A site made of exposed strands and proline-rich loops poses a mixed chemical problem: a binder has to cover nonpolar side chains while accommodating the charges and backbone groups among them. Here that site belonged to a DUF6916 domain-containing protein from Chloroflexota, and the binder was a helical minibinder of 76 residues.

Target sequence: MLDSLTSADFVPRLQEAFWLSYEPSAPAVEVELIEVTDLGDPPPAGYPIRRRPFSLVFRAPRTCHLPQRIYTLENHTLGQLDLFLVPIGPDSRGMCYEAVFT

Starting design: ESERERALVELMRPVLERFLRSPGYPRSEEEEVAVLRYYQRMFLELAGGDPELEEIVYRFFSEFARRYFGLDFDLR

Predicted complex (target, then binder):
Amino acid sequence: MLDSLTSADFVPRLQEAFWLSYEPSAPAVEVELIEVTDLGDPPPAGYPIRRRPFSLVFRAPRTCHLPQRIYTLENHTLGQLDLFLVPIGPDSRGMCYEAVFT
Amino acid sequence: ESERERALVELMRPVLERFLRSPGYPRSEEEEVAVLRYYQRMFLELAGGDPELEEIVYRFFSEFARRYFGLDFDLR
Repeated sequence: MLDSLTSADFVPRLQEAFWLSYEPSAPAVEVELIEVTDLGDPPPAGYPIRRRPFSLVFRAPRTCHLPQRIYTLENHTLGQLDLFLVPIGPDSRGMCYEAVFT
Repeated sequence: ESERERALVELMRPVLERFLRSPGYPRSEEEEVAVLRYYQRMFLELAGGDPELEEIVYRFFSEFARRYFGLDFDLR
């Protein structure tokens, strides 16, 4: 479940493929997980928060022009995830998108 | 409680500051508002229906949007 995952679940998936589904009639897009980053400091002990926020960055093919919205991504190990992806611009190898977990 | 309020602000700050770190990618005002609205909803869920915490979320997003994007972001 998305609300039970932490950055530690994603670190072993670095450089793995995820398959992005965007429309029923479109082929899935292969994207690569290229960054996992914890956000902010660890919360004080005893605070009732679900998890430390973190972000993921995915690289899609450089010709990819996905609008920002929720997409279904599938990974061999993690299964199916619904992630809000925000385009953050290209790097030297492709087009990058970010998802934030809280 | 001021400690719960401070903790919530310290969760929101790095998320929104990370959004600012991609300044080279052009976004329309509509796209910026959509990201802010989505992130605000995430933090409103963390507030758990506590009206004092919800007010903190609304104020933080309004001030952030005004300061960094010049937007009057006030979605209640």

All structures, gains, losses and ties were computed estimates, not measurements. Each design was compared with the best so far, called the reference, and its mutations were carried forward only if it improved on that reference.

With A7F, the predicted grip on the target tightened. Ala7, in the binder's first helix, had reached only target Tyr47. In a shifted pose, the phenyl ring also lay against target Asp41, Pro42, Pro43, Pro44 and Ile49, probably because proline rings offer an aromatic face good packing. This became the reference.

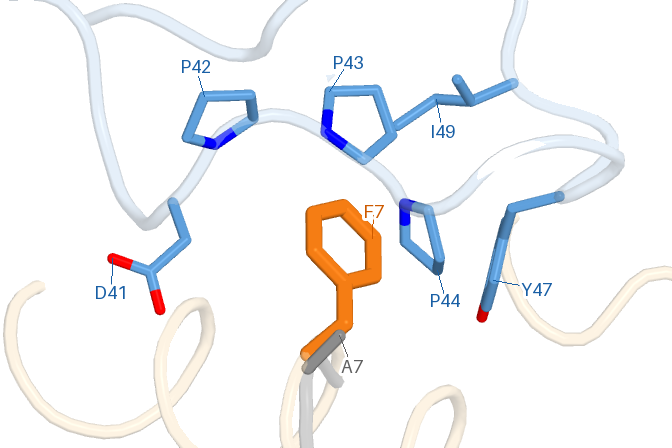
A7F, with the old side chain gray, the new one orange, and target Asp41 to Pro44, Tyr47 and Ile49 blue. Throughout, dashed lines are the polar contacts of just the one model drawn; the description keeps to bonds found in a majority of the models.

L11F with M42V amounted to a large downgrade in predicted binding. Binder Leu11 had rested on target Leu39 and Pro53, and binder Met42 on target Val100 and Thr102. The variant could not be placed reliably, so neither mutation could be singled out.

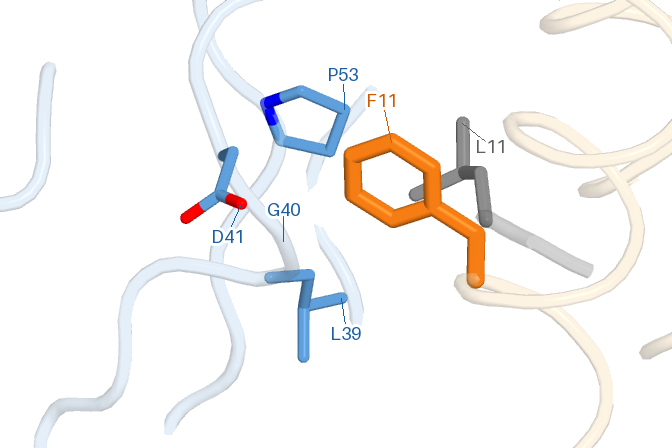
L11F near target Leu39 and Pro53.

When the binder carried E3L, R4T, F7W and L8V, its computed affinity held steady. Tryptophan kept the phenylalanine's loop contacts and added a hydrogen bond to the backbone of target Asp41. Binder positions 3 and 4 drew away from target Pro44 and Tyr47, which may have offset any benefit.

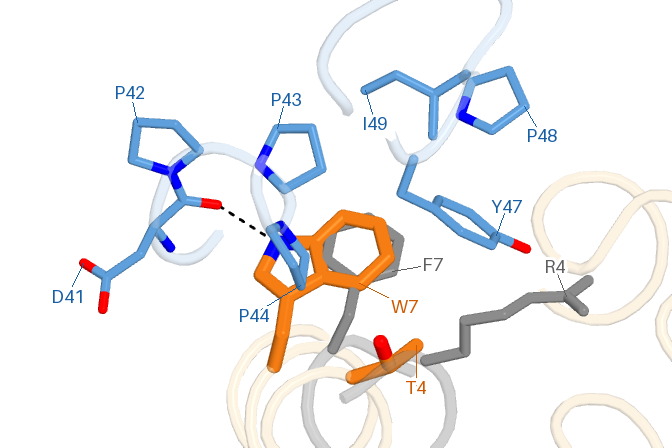
F7W and R4T beside target Asp41, Pro44 and Tyr47.

Introduced into the reference, P23I and R27Q produced no net change in modelled binding. Binder Pro23 had only grazed the target, while binder Arg27 had hydrogen-bonded to the backbone of target Pro87. Losing that bond apparently cost little.

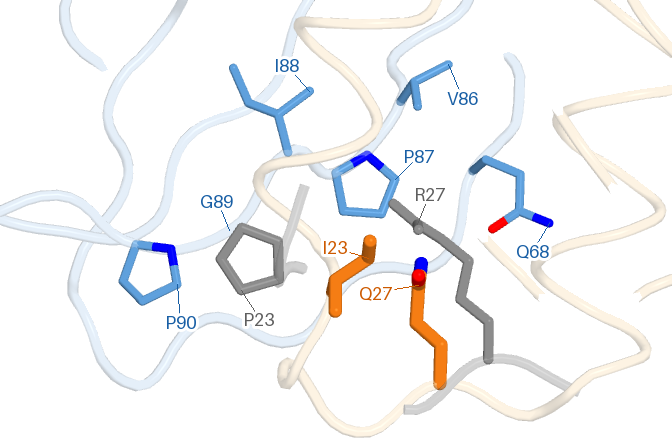
R27Q and P23I near target Gln68 and Pro87 to Pro90.

Predicted affinity after E10S and E31A stood above that of the reference, and both were kept. Binder Glu10 had merely brushed target Gly40, whereas the short serine packed there and hydrogen-bonded to the backbone of target Asp41. This plausibly outweighed the hydrogen bonds lost to target Gln68 and Pro87, although neither mutation was tested alone.

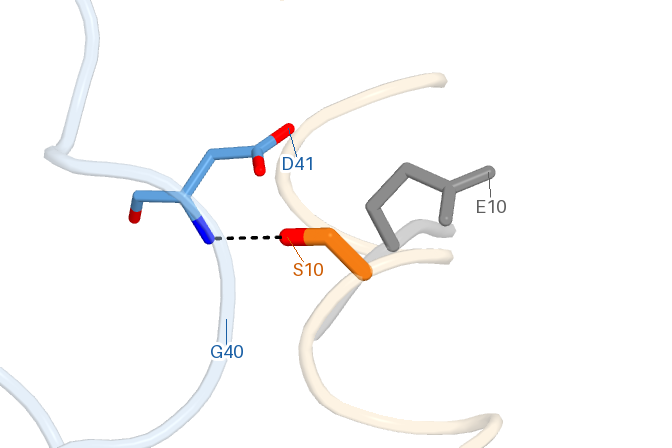
E10S beside target Gly40 and Asp41.

The modelled grip tightened with A34E and L46F, both in the second helix, and both were carried forward. Binder Glu34 reached far enough to hydrogen-bond with target Gln68. Binder Phe46 gave up a backbone hydrogen bond to target Tyr47 but added target Pro53 to its packing on Ile49 and Thr102. Either change could have contributed.

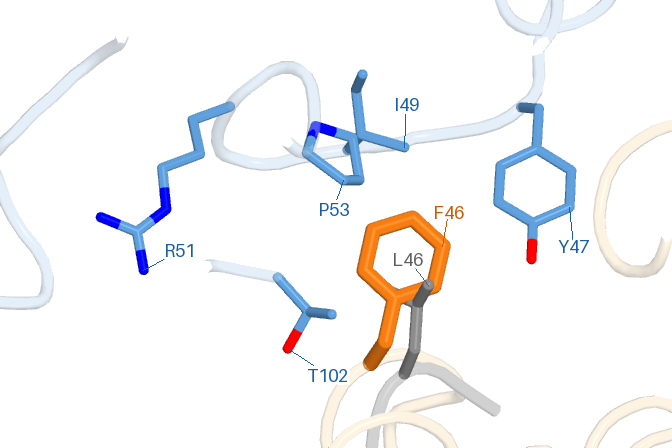
L46F among target Ile49, Pro53 and Thr102.

Together, L11K, R18N, E34P and F43L were a severe downgrade to predicted binding, leaving no trustworthy pose. Possible causes included a charge facing target Leu39 and Pro53, a proline within a helix, and removal of binder Arg18's salt bridges to target Glu35 and Glu98.

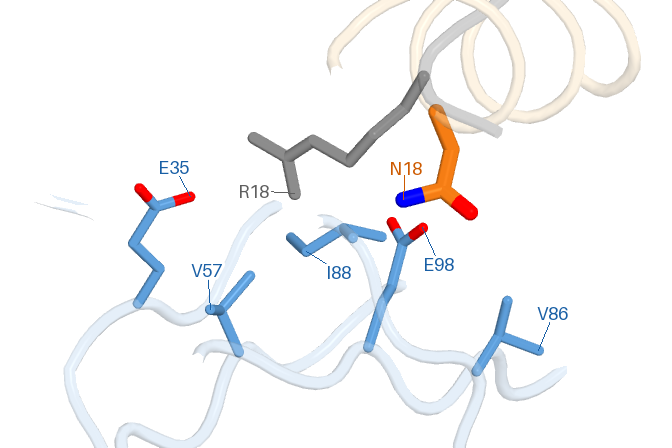
R18N overlaid on the earlier pose, near target Glu35, Ile88 and Glu98.

With L11Q alone, the binder's expected affinity fell sharply. Glutamine hydrogen-bonded to the backbone of target Asp41 and still met Pro53, but no longer covered Leu39. The pose shifted, and binder Phe7 lost target Asp41 and Pro42. The new polar bond seemed a poor substitute for leucine's nonpolar fit.

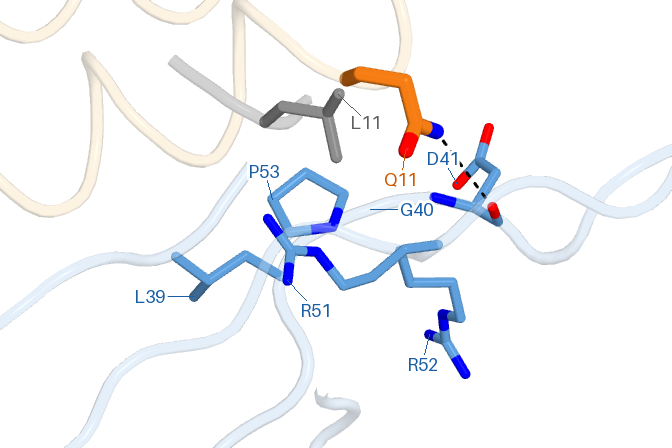
L11Q near target Leu39, Asp41 and Pro53.

Placed in the reference, L11F, V15L, S22V and E34R produced a large computed loss in binding. They enlarged both binder side chains resting on target Leu39 and replaced those hydrogen-bonded to target Ile88 and Gln68. With no dependable pose, crowding remained only a guess.

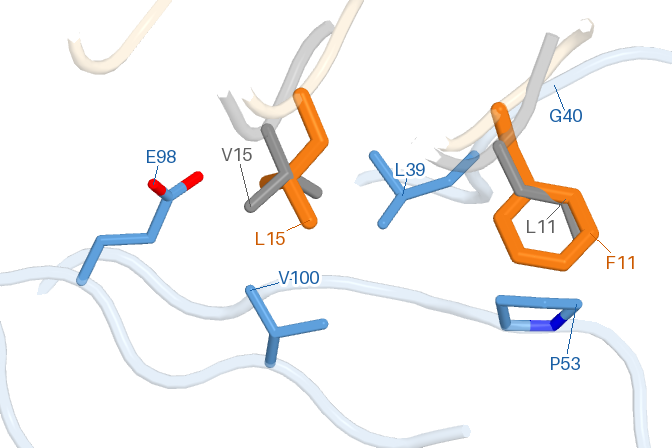
L11F and V15L near target Leu39, Pro53 and Val100.

After S22A and Y38H, predicted affinity stood level with the reference. Binder Ala22 still packed on target Ile88 but lacked serine's hydrogen bond, and the smaller ring of binder His38 kept target Phe84 while losing Ile70. A new hydrogen bond from binder Tyr25 to target Gln68 may have compensated.

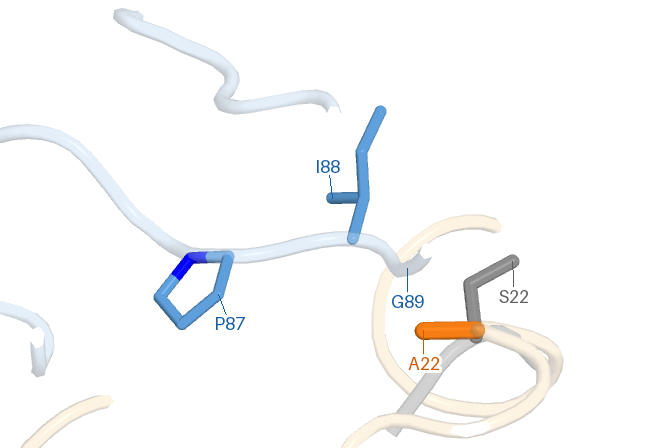
S22A beside target Pro87, Ile88 and Gly89.

The predicted grip of the V35L variant loosened. Binder Val35 had touched both target Gln68 and Val86, and leucine retained only Val86. Since both side chains are nonpolar, the difference probably lay in shape, with compact valine fitting better.

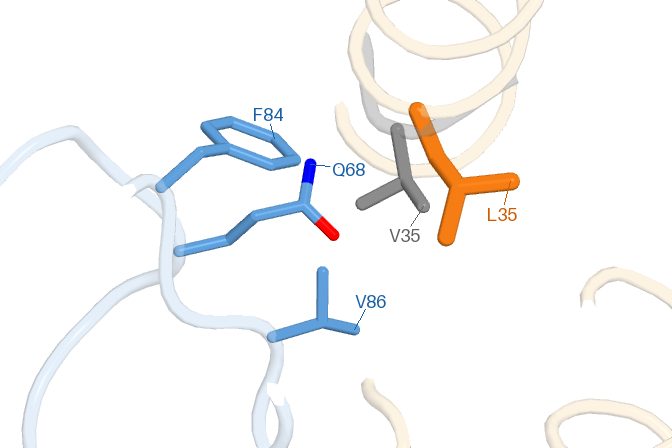
V35L near target Gln68, Phe84 and Val86.

R4A, Y38H, M42Q and F73L counted as an upgrade to modelled binding and formed the new reference. Binder Met42 had packed along target Val100 to Thr102, and glutamine's amide now hydrogen-bonded to the Val100 backbone. That was a plausible, though unisolated, source of the gain: binder Ala4 still met target Tyr47, binder His38 lost target Ile70, and binder Leu73 made no lasting contact.

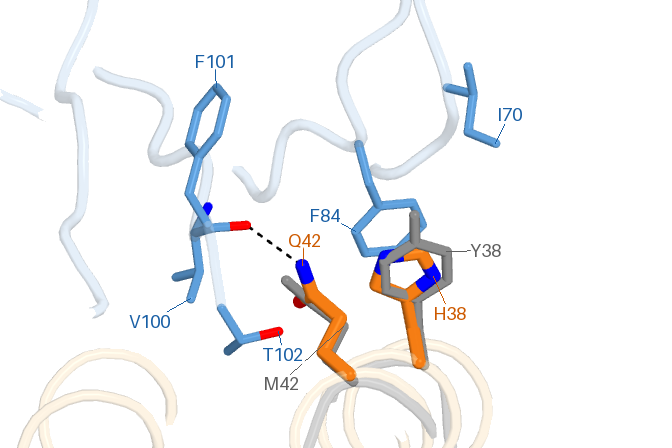
M42Q and Y38H near target Ile70, Phe84, Val100 and Thr102.

When the binder carried Y39R, its predicted affinity held steady. Arginine stayed on target Val100 and traded tyrosine's packing on target Val86 for a salt bridge with Glu98. The cost of stripping water from the charges may have cancelled their attraction.

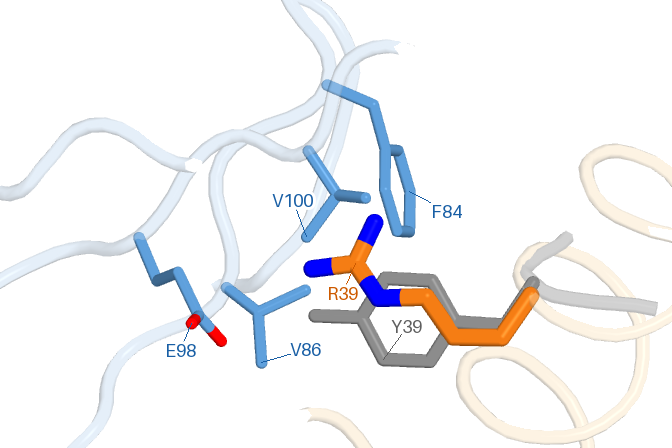
Y39R near target Val86, Glu98 and Val100.

Added to the reference, L11Q and S22A produced a loss in computed binding. Glutamine again exchanged target Leu39 for a bond to the Asp41 backbone, and the pose moved. Binder Ser10 lost its own bond to that backbone, while binder position 22 came away from target Ile88.

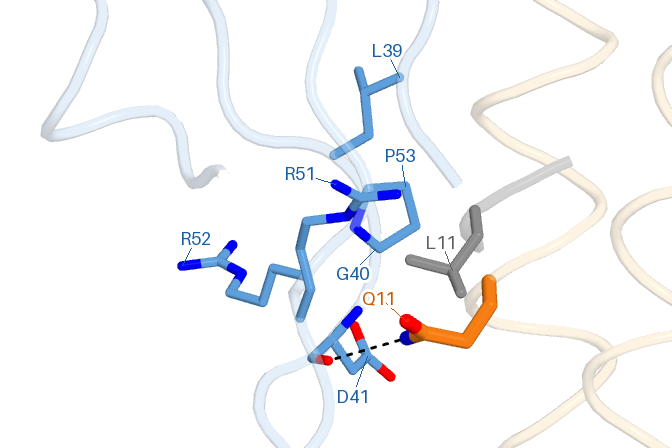
L11Q beside target Leu39 to Asp41 and Pro53.

Modelled affinity after S10N, G24F, Y39W and Q42Y stood far below that of the reference. Every replacement was bulkier, and the binder side chains that had bonded to the backbones of target Asp41 and Val100 were gone. No credible pose emerged to show which change mattered.

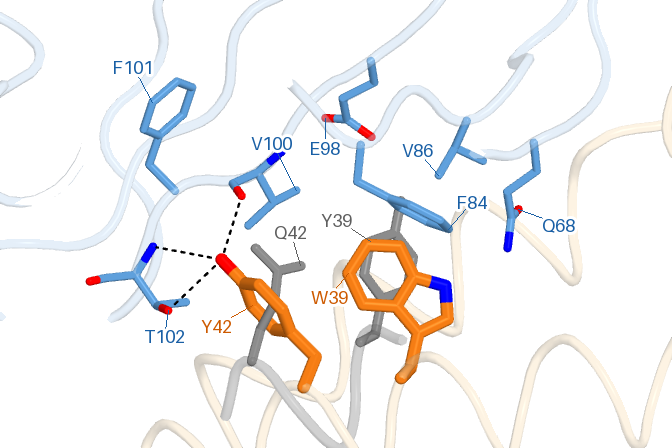
Q42Y and Y39W near target Val86, Val100 and Thr102.

With E3D, R18L, F19I and F43I, the predicted grip loosened greatly. In a shifted pose, binder Leu18 packed on target Val86, Glu98 and Val100 but could not replace arginine's salt bridges. Binder position 19 moved from target Val86 to Phe84, and positions 3 and 43 lost target Pro44 and Thr102, respectively. The missing charge was one likely contributor.

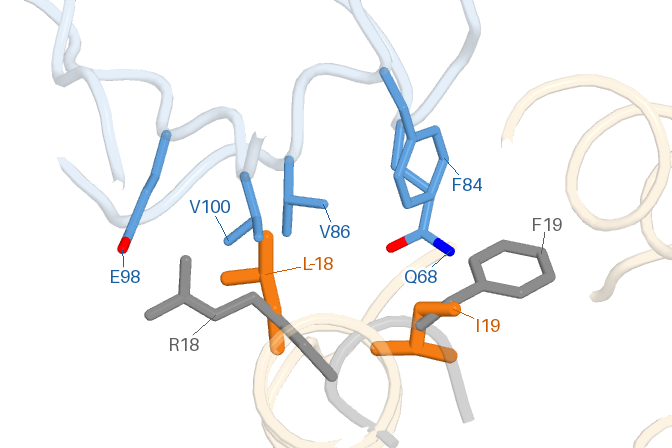
R18L and F19I, with the old binder overlaid on the new pose, near target Phe84, Val86, Glu98 and Val100.

R27Q with V35L was a major downgrade to expected binding. Binder position 27 had little contact before or after, while binder Leu35 again lost target Gln68. The pose also shifted, pulling binder Ser10 off target Asp41, which suggested a disturbance reaching across the interface.

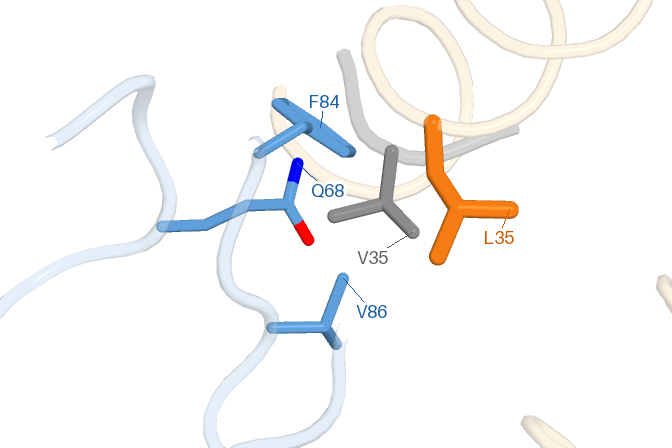
V35L among target Gln68, Phe84 and Val86.

When this reference carried L11Q by itself, its predicted affinity fell steeply. Glutamine kept only target Pro53, this time without a hydrogen bond. As the pose shifted, binder Glu3, Phe7 and Ser10 each lost a contact with the target loop, implying that leucine helped to seat the first helix.

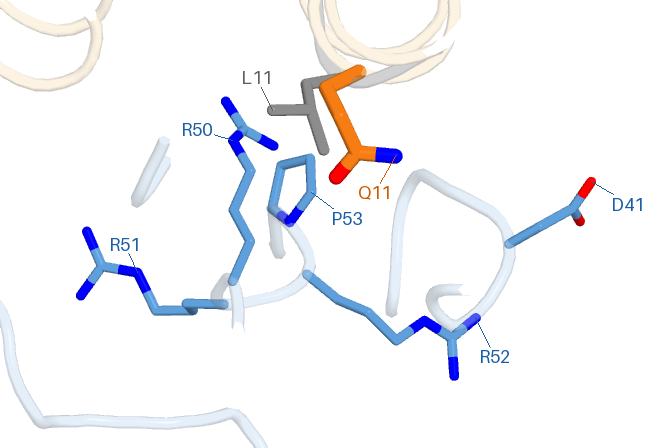
L11Q, with the old binder overlaid on the new pose, near target Asp41 and Arg50 to Pro53.

Introduced together, P14A and V35L produced a large loss in modelled binding. Binder Ala14 only skimmed target Gly40, and binder Leu35 once more lacked target Gln68. Although binder Arg18 gained a hydrogen bond to target Ser55, binder Ser10 and Leu11 parted from target Asp41 and Leu39, probably a poor exchange.

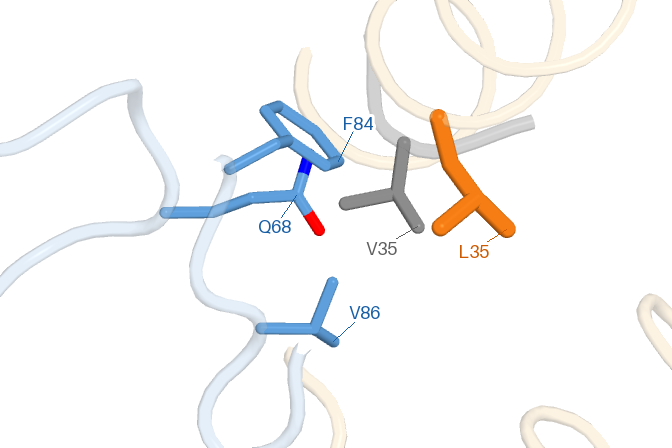
V35L beside target Gln68, Phe84 and Val86.

The best design overall combined R4A, A7F, E10S, E31A, A34E, Y38H, M42Q, L46F and F73L, and was predicted to bind far better than the start.

Final design: ESEAERFLVSLMRPVLERFLRSPGYPRSEEAEVEVLRHYQRQFLEFAGGDPELEEIVYRFFSEFARRYFGLDLDLR

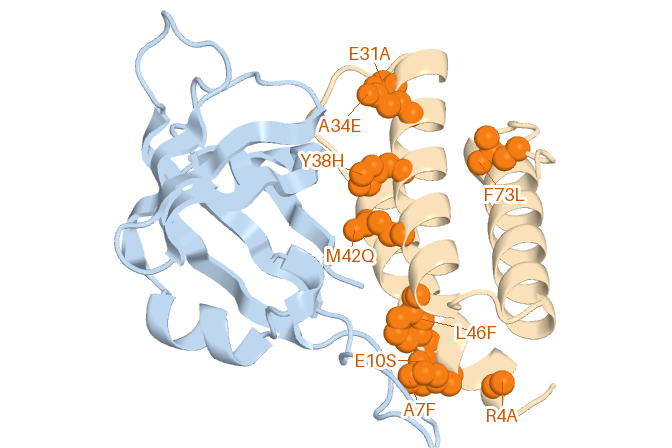
The final complex, with the target pale blue, the binder pale orange and side chains that differ from the start as orange spheres.

On the binder's first helix, the predictions favored an aromatic ring at position 7 against the target's proline-rich loop, and leucine at 11 on target Leu39 and Pro53. With support only from combined mutations, they also favored a small hydrogen-bonding side chain at 10 for the backbone of target Asp41, and arginine at 18 for target Glu35 and Glu98.

On the second helix, they favored compact valine at 35 against target Gln68 and Val86, and accepted tyrosine or arginine at 39. Glutamate at 34 for target Gln68, glutamine at 42 for the backbone of target Val100, and phenylalanine at 46 over target Ile49 and Pro53 each belonged to a favorable combination. The binder's loop at positions 22, 23 and 27 appeared more tolerant. The predictions argued most directly against glutamine at 11 and leucine at 35, and more broadly against any new contact made at the cost of unseating the first helix from the target loop.